Mutational analysis of a minibinder against phytanoyl-CoA dioxygenase

A histidine just past the end of a hydrophobic strand marks the binding site on the target, phytanoyl-CoA dioxygenase from flowering plants (Mesangiospermae). The starting design, a 72-residue minibinder, pairs one of its own strands with that strand and sets helices against the neighboring surface. All structures and binding effects reported here are predicted by computation, not measured in a laboratory.

Target sequence: MFVVHIISANKFIQPGISGEAVPHQDNSFLFTDPPSCTGLWLALEDATITNGCLWAIPGSHKYGLKRRFIRDENGVHFNHPSPSYDHKDFVPLEVKAGSLVVIHGDLIHQSFENKSPNSRHALSLNVVDTNGHV

Starting design: MKRLSPALLRLLRRMKRIFPRTSKVFGDDDDPSIFVVNAKPFIEVLEKLDDDDDDDDEFAEIAKELEKELNR

In silico complex, binder last:
Amino acid sequence: MFVVHIISANKFIQPGISGEAVPHQDNSFLFTDPPSCTGLWLALEDATITNGCLWAIPGSHKYGLKRRFIRDENGVHFNHPSPSYDHKDFVPLEVKAGSLVVIHGDLIHQSFENKSPNSRHALSLNVVDTNGHV
Amino acid sequence: MKRLSPALLRLLRRMKRIFPRTSKVFGDDDDPSIFVVNAKPFIEVLEKLDDDDDDDDEFAEIAKELEKELNR
Repeated sequence: MFVVHIISANKFIQPGISGEAVPHQDNSFLFTDPPSCTGLWLALEDATITNGCLWAIPGSHKYGLKRRFIRDENGVHFNHPSPSYDHKDFVPLEVKAGSLVVIHGDLIHQSFENKSPNSRHALSLNVVDTNGHV
Repeated sequence: MKRLSPALLRLLRRMKRIFPRTSKVFGDDDDPSIFVVNAKPFIEVLEKLDDDDDDDDEFAEIAKELEKELNR
């Protein structure tokens, strides 16, 4: 069982990132110009492959933001098709309880459902810089 | 061209200097994508940075939320 709490540092509430997530970049959902989202993921108990730890492609933030989740005349949607991600590029981020994982906003990462019989609790926070760069 | 926010970069550099043995970095050391720390020392650093700099109360709010969840 996941416990997810999303906090924006500047009054943004992060949509749609809780528990299980397909491969994504947080800047797609919490976009600023320039992109500035930073994820904080607190393990309240040991996070393991079997109970739904995070997985990420190390260094993937260097290739920039691939798409944005936007609202326009056609509703709410991504502005580009999803990139294809090779599962072999992901590494598991197994951490002990009390660990805080700090995640670059362009990092490609995912999580899976907790398939163990035990609960897995984590707090997910996202912060963005809404102070203008102009 | 790909960068972290200035505030987060300052925090990450300080964390690497203060807690070198408690941090784990994925990606390049100059441009890390993931930084793993023990939450309790991190909360203490956030609280001290806000005390020394009154420009941004948001780190204090983050520290309080993390501490609340650790003590639940």

Mutations always refer to the binder. Each variant is built on, and compared with, the incumbent, the best design up to that point.

Variant 1. Consider I34L/L66Y. The binder's Ile34, in the pairing strand, touches target Leu93 and Leu107, while Leu66, in the third helix, meets target Leu42, Leu100 and Leu125. Predicted affinity is lowered, and no reliable complex emerges. A large, hydroxyl-bearing ring may suit the leucine cluster poorly, but the mutations are not separated.

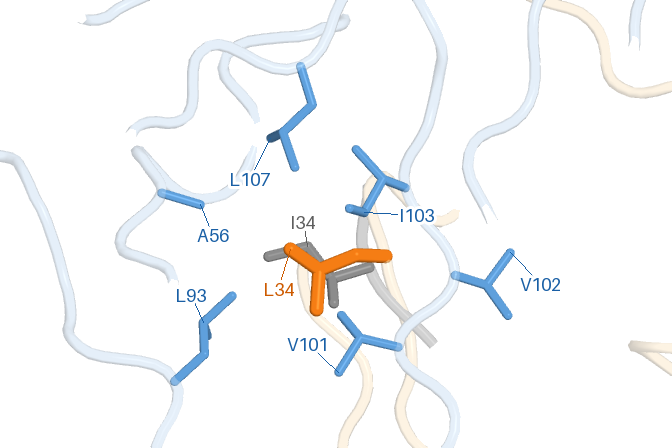
I34L near target Leu93 and Leu107, with the old side chain gray, the new one orange and target residues blue. Throughout, dashed lines are the polar contacts of just the one model drawn; only those that persist from model to model count as bonds in the text.

Variant 2. S33N replaces a strand serine that touches target His61 and hydrogen-bonds to the backbones of Gly59 and His104. This variant is predicted to bind about as well as the incumbent and is not kept. Asparagine preserves those interactions and reaches target Leu107, suggesting that either small polar residue serves.

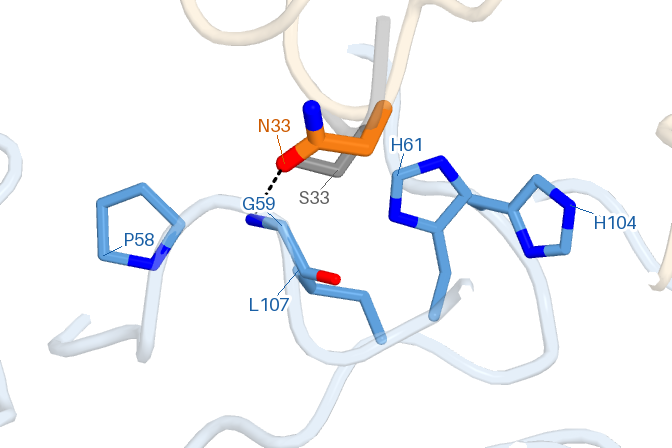
S33N with target Gly59, His61, His104 and Leu107.

Variant 3. I62A shortens a third-helix side chain that rests against target Val127. In its presence, modelled binding appears diminished, and the binder's placement becomes uncertain. Alanine is probably too short to cover this hydrophobic patch.

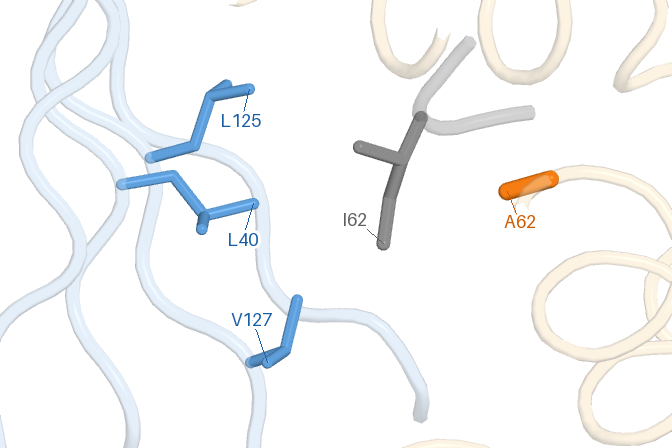
I62A, superposed on the earlier pose, with target Leu40, Leu125 and Val127.

Variant 4. Consider L8E/F35Y/A39G. The binder's Leu8 touches target Thr38, while Phe35 and Ala39 form backbone hydrogen bonds with target Val102 and Gly98. Computed affinity falls, with no dependable binding geometry. A buried charge, an added hydroxyl or a more flexible backbone could each be responsible.

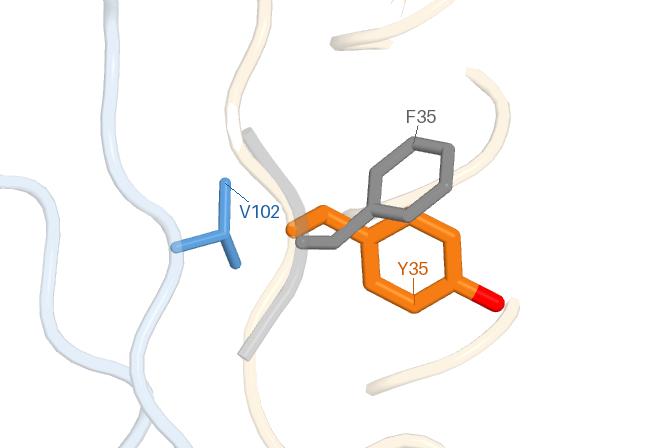
F35Y beside target Val102.

Variant 5. V37I/L66T alters the binder's Val37, which pairs with and lies against target Leu100, and Leu66 in the leucine cluster. The variant is expected to bind worse and cannot be placed reliably. Threonine is shorter and more polar than leucine, a plausible cost, although V37I may contribute.

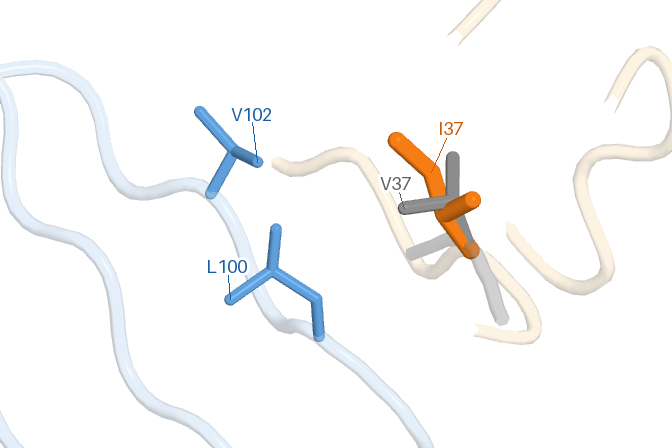
V37I with target Leu100 and Val102.

Variant 6. L8V/D28P/N38D changes the binder's Leu8, against target Thr38; Asp28, salt-bridged to target Lys62; and Asn38, which grazes target Gly98. Predicted binding appears diminished, and the complex is poorly defined. Proline cannot form the salt bridge and valine has less reach than leucine, but no single cause is isolated.

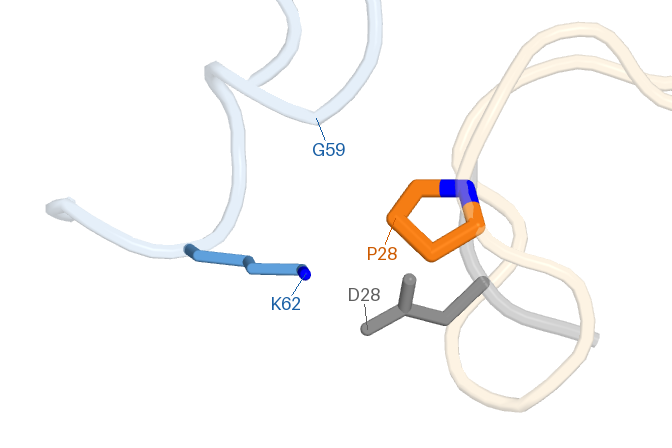
D28P with target Gly59 and Lys62.

Variant 7. Consider G27H, at a loop glycine in marginal contact with target Gly59. Predicted affinity is lowered, with no trustworthy pose. So slight a contact explains little, though the loop may need glycine's flexibility or small size.

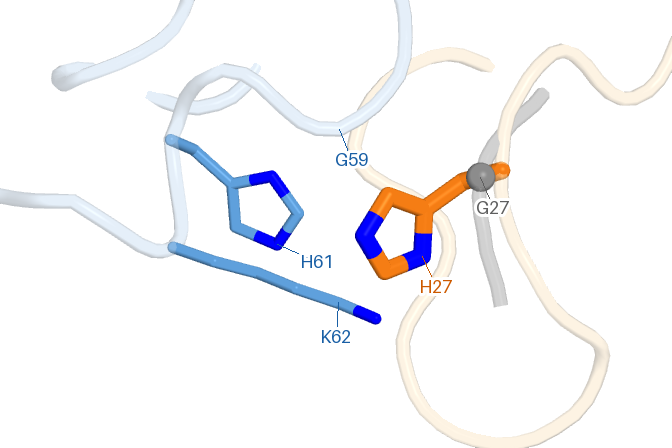
G27H with target Gly59, His61 and Lys62.

Variant 8. L12V/L66I changes the binder's Leu12, which has no stable target contact, and again Leu66, beside target Leu42, Leu100 and Leu125. The model indicates worse binding and leaves the placement unresolved. Both new residues are β-branched and less favorable in helices. Leucine's shape may matter at position 66, although each replacement so far has accompanied another mutation.

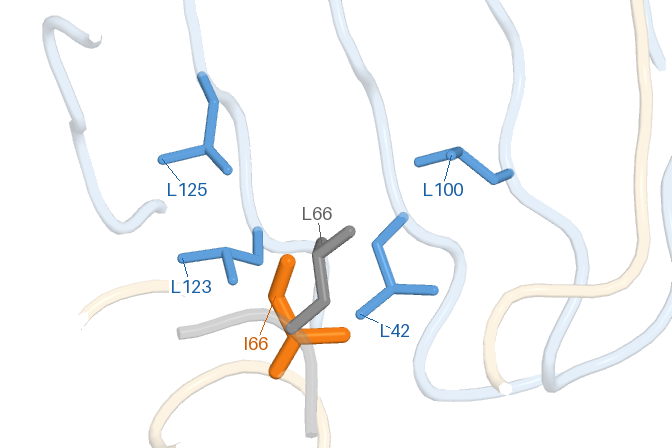
L66I with target Leu42, Leu100, Leu123 and Leu125.

Variant 9. V36I lengthens a strand residue that lies against target Val101. In its presence, predicted binding appears enhanced, and the variant becomes the incumbent. Isoleucine keeps Val101 and also reaches target Val95, so the extra methylene probably buries more hydrophobic surface. Elsewhere, the binder's Leu4 gains contact with target Thr38.

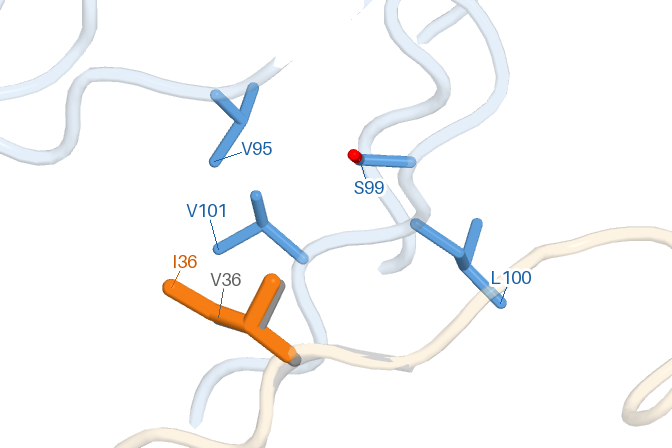
V36I with target Val95 and Val101.

Variant 10. Consider R72Y, at the binder's last residue, which makes no persistent target contact. Computed affinity is sharply lowered, and no credible complex forms. The contacts do not explain this result.

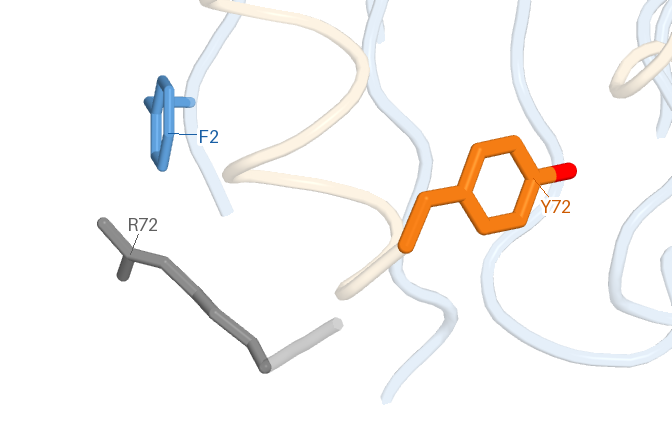
R72Y, superposed on the earlier pose, with target Phe2.

Variant 11. L12M/V37I/E61W alters binder residues that, in the incumbent, touch target Val102, Leu100 and Ile6, respectively. The variant is predicted to bind worse. The pose shifts: Met12 only brushes Val102, Ile37 keeps its backbone pairing but leans on Val102 instead of Leu100, and Trp61 finds no lasting partner. The binder's Phe42 also leaves Leu100. These packing losses apparently outweigh new contacts from the first helix.

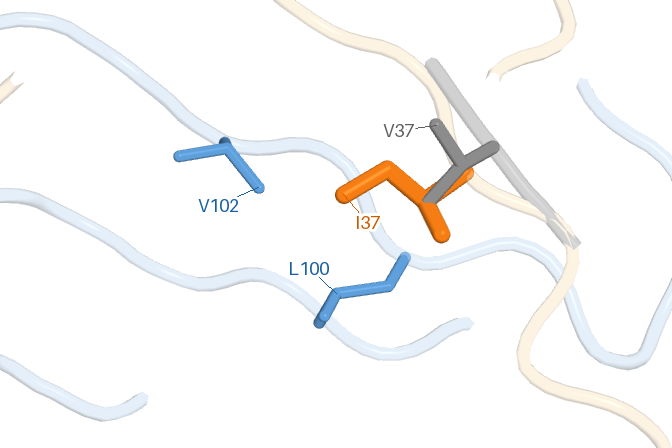
V37I with target Leu100 and Val102.

Variant 12. M1Q/E65I replaces the binder's Met1, which skims target Pro34, and Glu65, which lies against target Leu125. Modelled binding appears enhanced, and both mutations are carried forward. Gln1 has no consistent contact, whereas Ile65 meets target Ile6. Exchanging a carboxylate for a hydrocarbon on this nonpolar surface is a plausible reason, but the binder's Ser5 also gains a hydrogen bond to target Thr38, and neither mutation is tested alone.

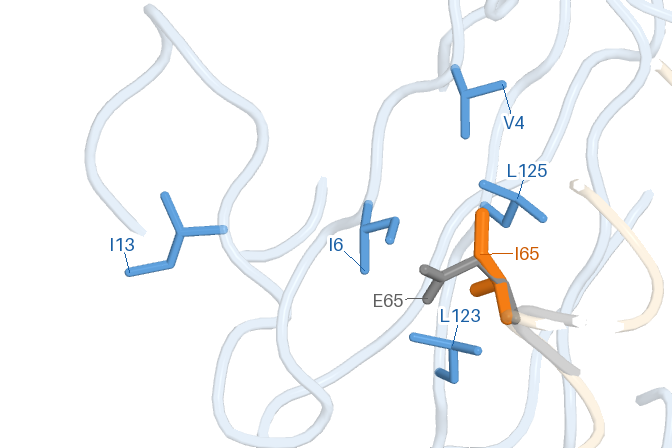
E65I with target Val4, Ile6, Leu123 and Leu125.

Variant 13. Consider R3N/S5N/I34L. The binder's Arg3 makes a backbone hydrogen bond to target Asp129, Ser5 bonds to target Thr38, and Ile34 touches target Leu93, Ile103 and Leu107. Predicted affinity is raised, giving a new incumbent. The pose shifts, with Asn3 and Asn5 only lightly touching target His104 and Thr38, and Leu34 retaining Leu93 and Leu107. These contacts do not account for the gain. Leucine is tolerated at position 34 here, which points toward L66Y as the liability in variant 1.

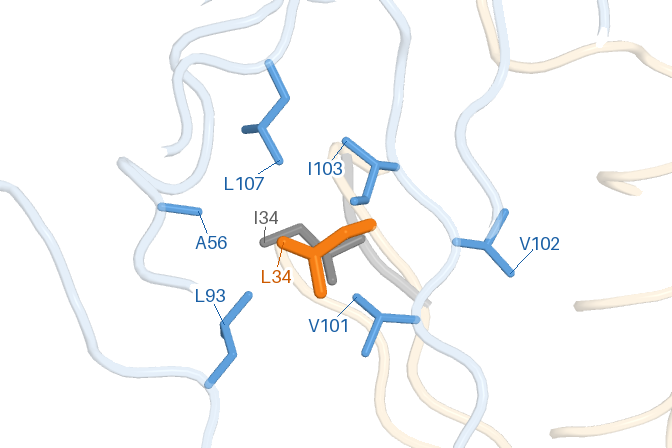
I34L with target Leu93, Ile103 and Leu107.

Variant 14. K2Y/P32S/A39Y changes the binder's Lys2, whose backbone bonds to target His104; Pro32, at the fringe of target His61 and His104; and Ala39, paired with target Gly98. The variant is expected to bind far worse and has no well-defined pose. Tyrosine may crowd the end of the strand pairing, or losing proline may loosen the loop before it.

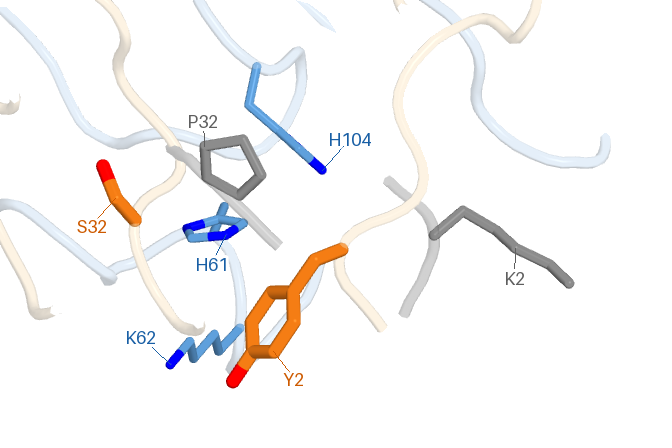
K2Y and P32S, superposed on the earlier pose, with target His61, Lys62 and His104.

Variant 15. A7L enlarges a first-helix alanine that lacks a regular target contact. In its presence, computed binding appears enhanced, and the mutation is kept. Leucine reaches target Phe2 and Val127, probably covering hydrophobic surface that alanine cannot. The binder's Asn3 also gains hydrogen bonds to target His61 and His104, and Asn5 to the backbone of target Cys37, suggesting that the new anchor steadies the N-terminal segment.

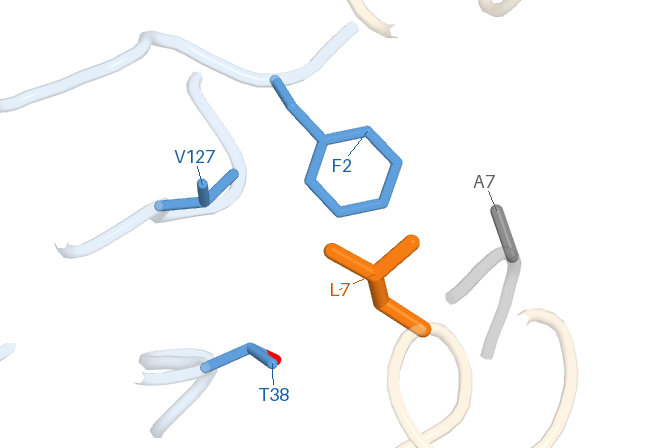
A7L, with the old binder superposed on the new pose, beside target Phe2, Thr38 and Val127.

Variant 16. Consider R10K/I65V. The binder's Arg10 grazes target Phe2, and Ile65 touches target Ile6. Predicted affinity is neither clearly raised nor lowered, so the incumbent stands. Lys10 has no stable contact, and Val65 meets target Leu125 instead of Ile6, apparently trading one hydrophobic partner for another.

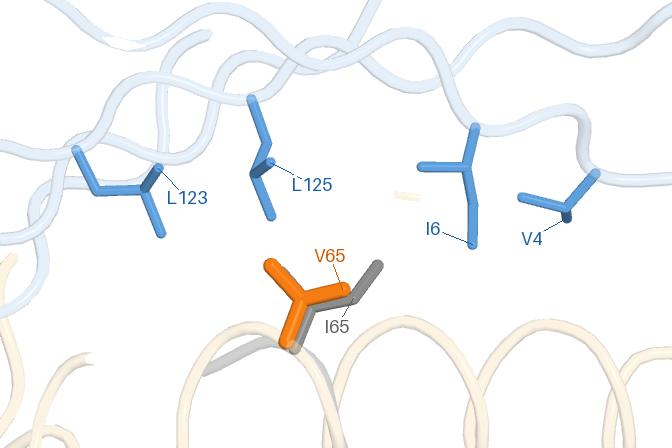
I65V with target Ile6 and Leu125.

Variant 17. D57P/E69A replaces the binder's Asp57, which has no sustained target contact, and Glu69, which lies against target Leu123. The variant is predicted to bind about the same and is not adopted. Pro57 likewise stays uninvolved, and Ala69 lightly touches target Leu42, Leu44 and Leu123. The glutamate therefore seems dispensable in this combination.

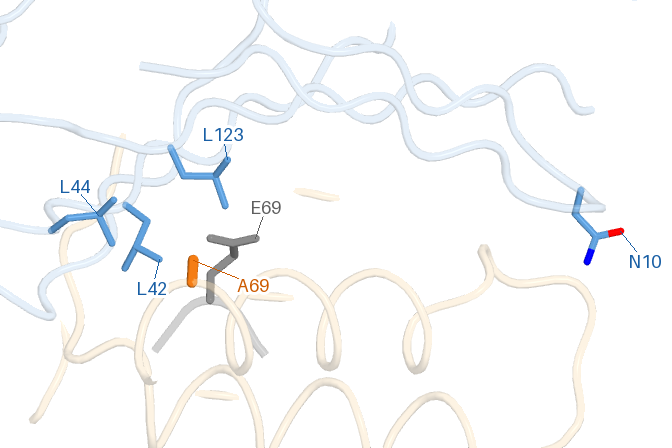
E69A with target Leu42, Leu44 and Leu123.

Variant 18. N3K/L34Q/F35A alters the binder's Asn3, hydrogen-bonded to target His61, His104 and Asp106; Leu34, against target Leu93 and Leu107; and Phe35, which pairs with and covers target Val102. Modelled binding appears greatly diminished, with no reliable placement. The mutations plausibly disturb the polar network and strip hydrophobic cover from the strand, in unknown proportions.

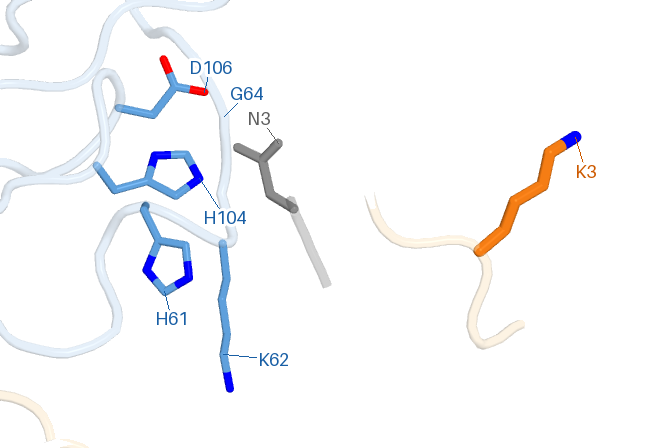
N3K, superposed on the earlier pose, with target His61, Lys62, His104 and Asp106.

The best design overall is variant 15, carrying M1Q/R3N/S5N/A7L/I34L/V36I/E65I. It is predicted to bind far better than the starting design, with a confidently modelled interface.

Final design: QKNLNPLLLRLLRRMKRIFPRTSKVFGDDDDPSLFIVNAKPFIEVLEKLDDDDDDDDEFAEIAKILEKELNR

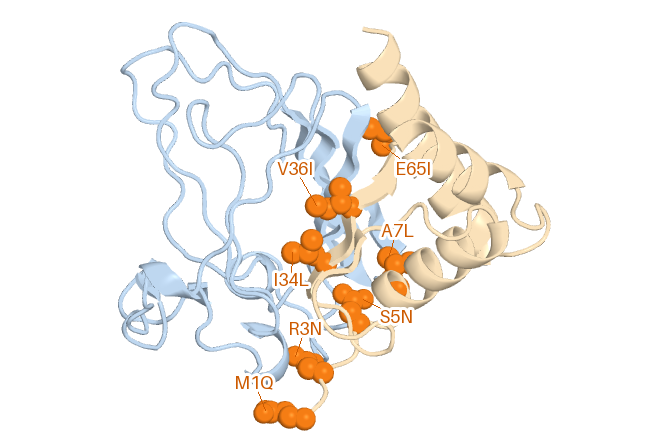
The final complex, with the target pale blue, the binder pale orange and side chains that differ from the start as orange spheres.

The predictions favor a binder whose backbone at positions 33, 35, 37 and 39 pairs with target His104, Val102, Leu100 and Gly98. Hydrophobic side chains flank that pairing: leucine or isoleucine at 34 against target Leu93 and Leu107, phenylalanine at 35 over Val102, isoleucine at 36 spanning Val95 and Val101, and valine at 37 on Leu100.

From the helices, they favor leucine at 7 for target Phe2 and Val127, leucine at 8 near Thr38, isoleucine at 62 on Val127, isoleucine or valine at 65, and leucine at 66 on Leu100. The polar rim around target Thr38, His61, Lys62 and His104 is served by compact hydrogen-bonding residues: asparagine at 3 and 5, aspartate at 28 and 31, and serine or asparagine at 33.

The individual mutations the predictions disfavor are I62A, G27H and, for unexplained reasons, R72Y. On evidence from combined mutations only, they also argue against replacing binder Leu8, Ala39 or Leu66, or making positions 34 and 35 polar or small.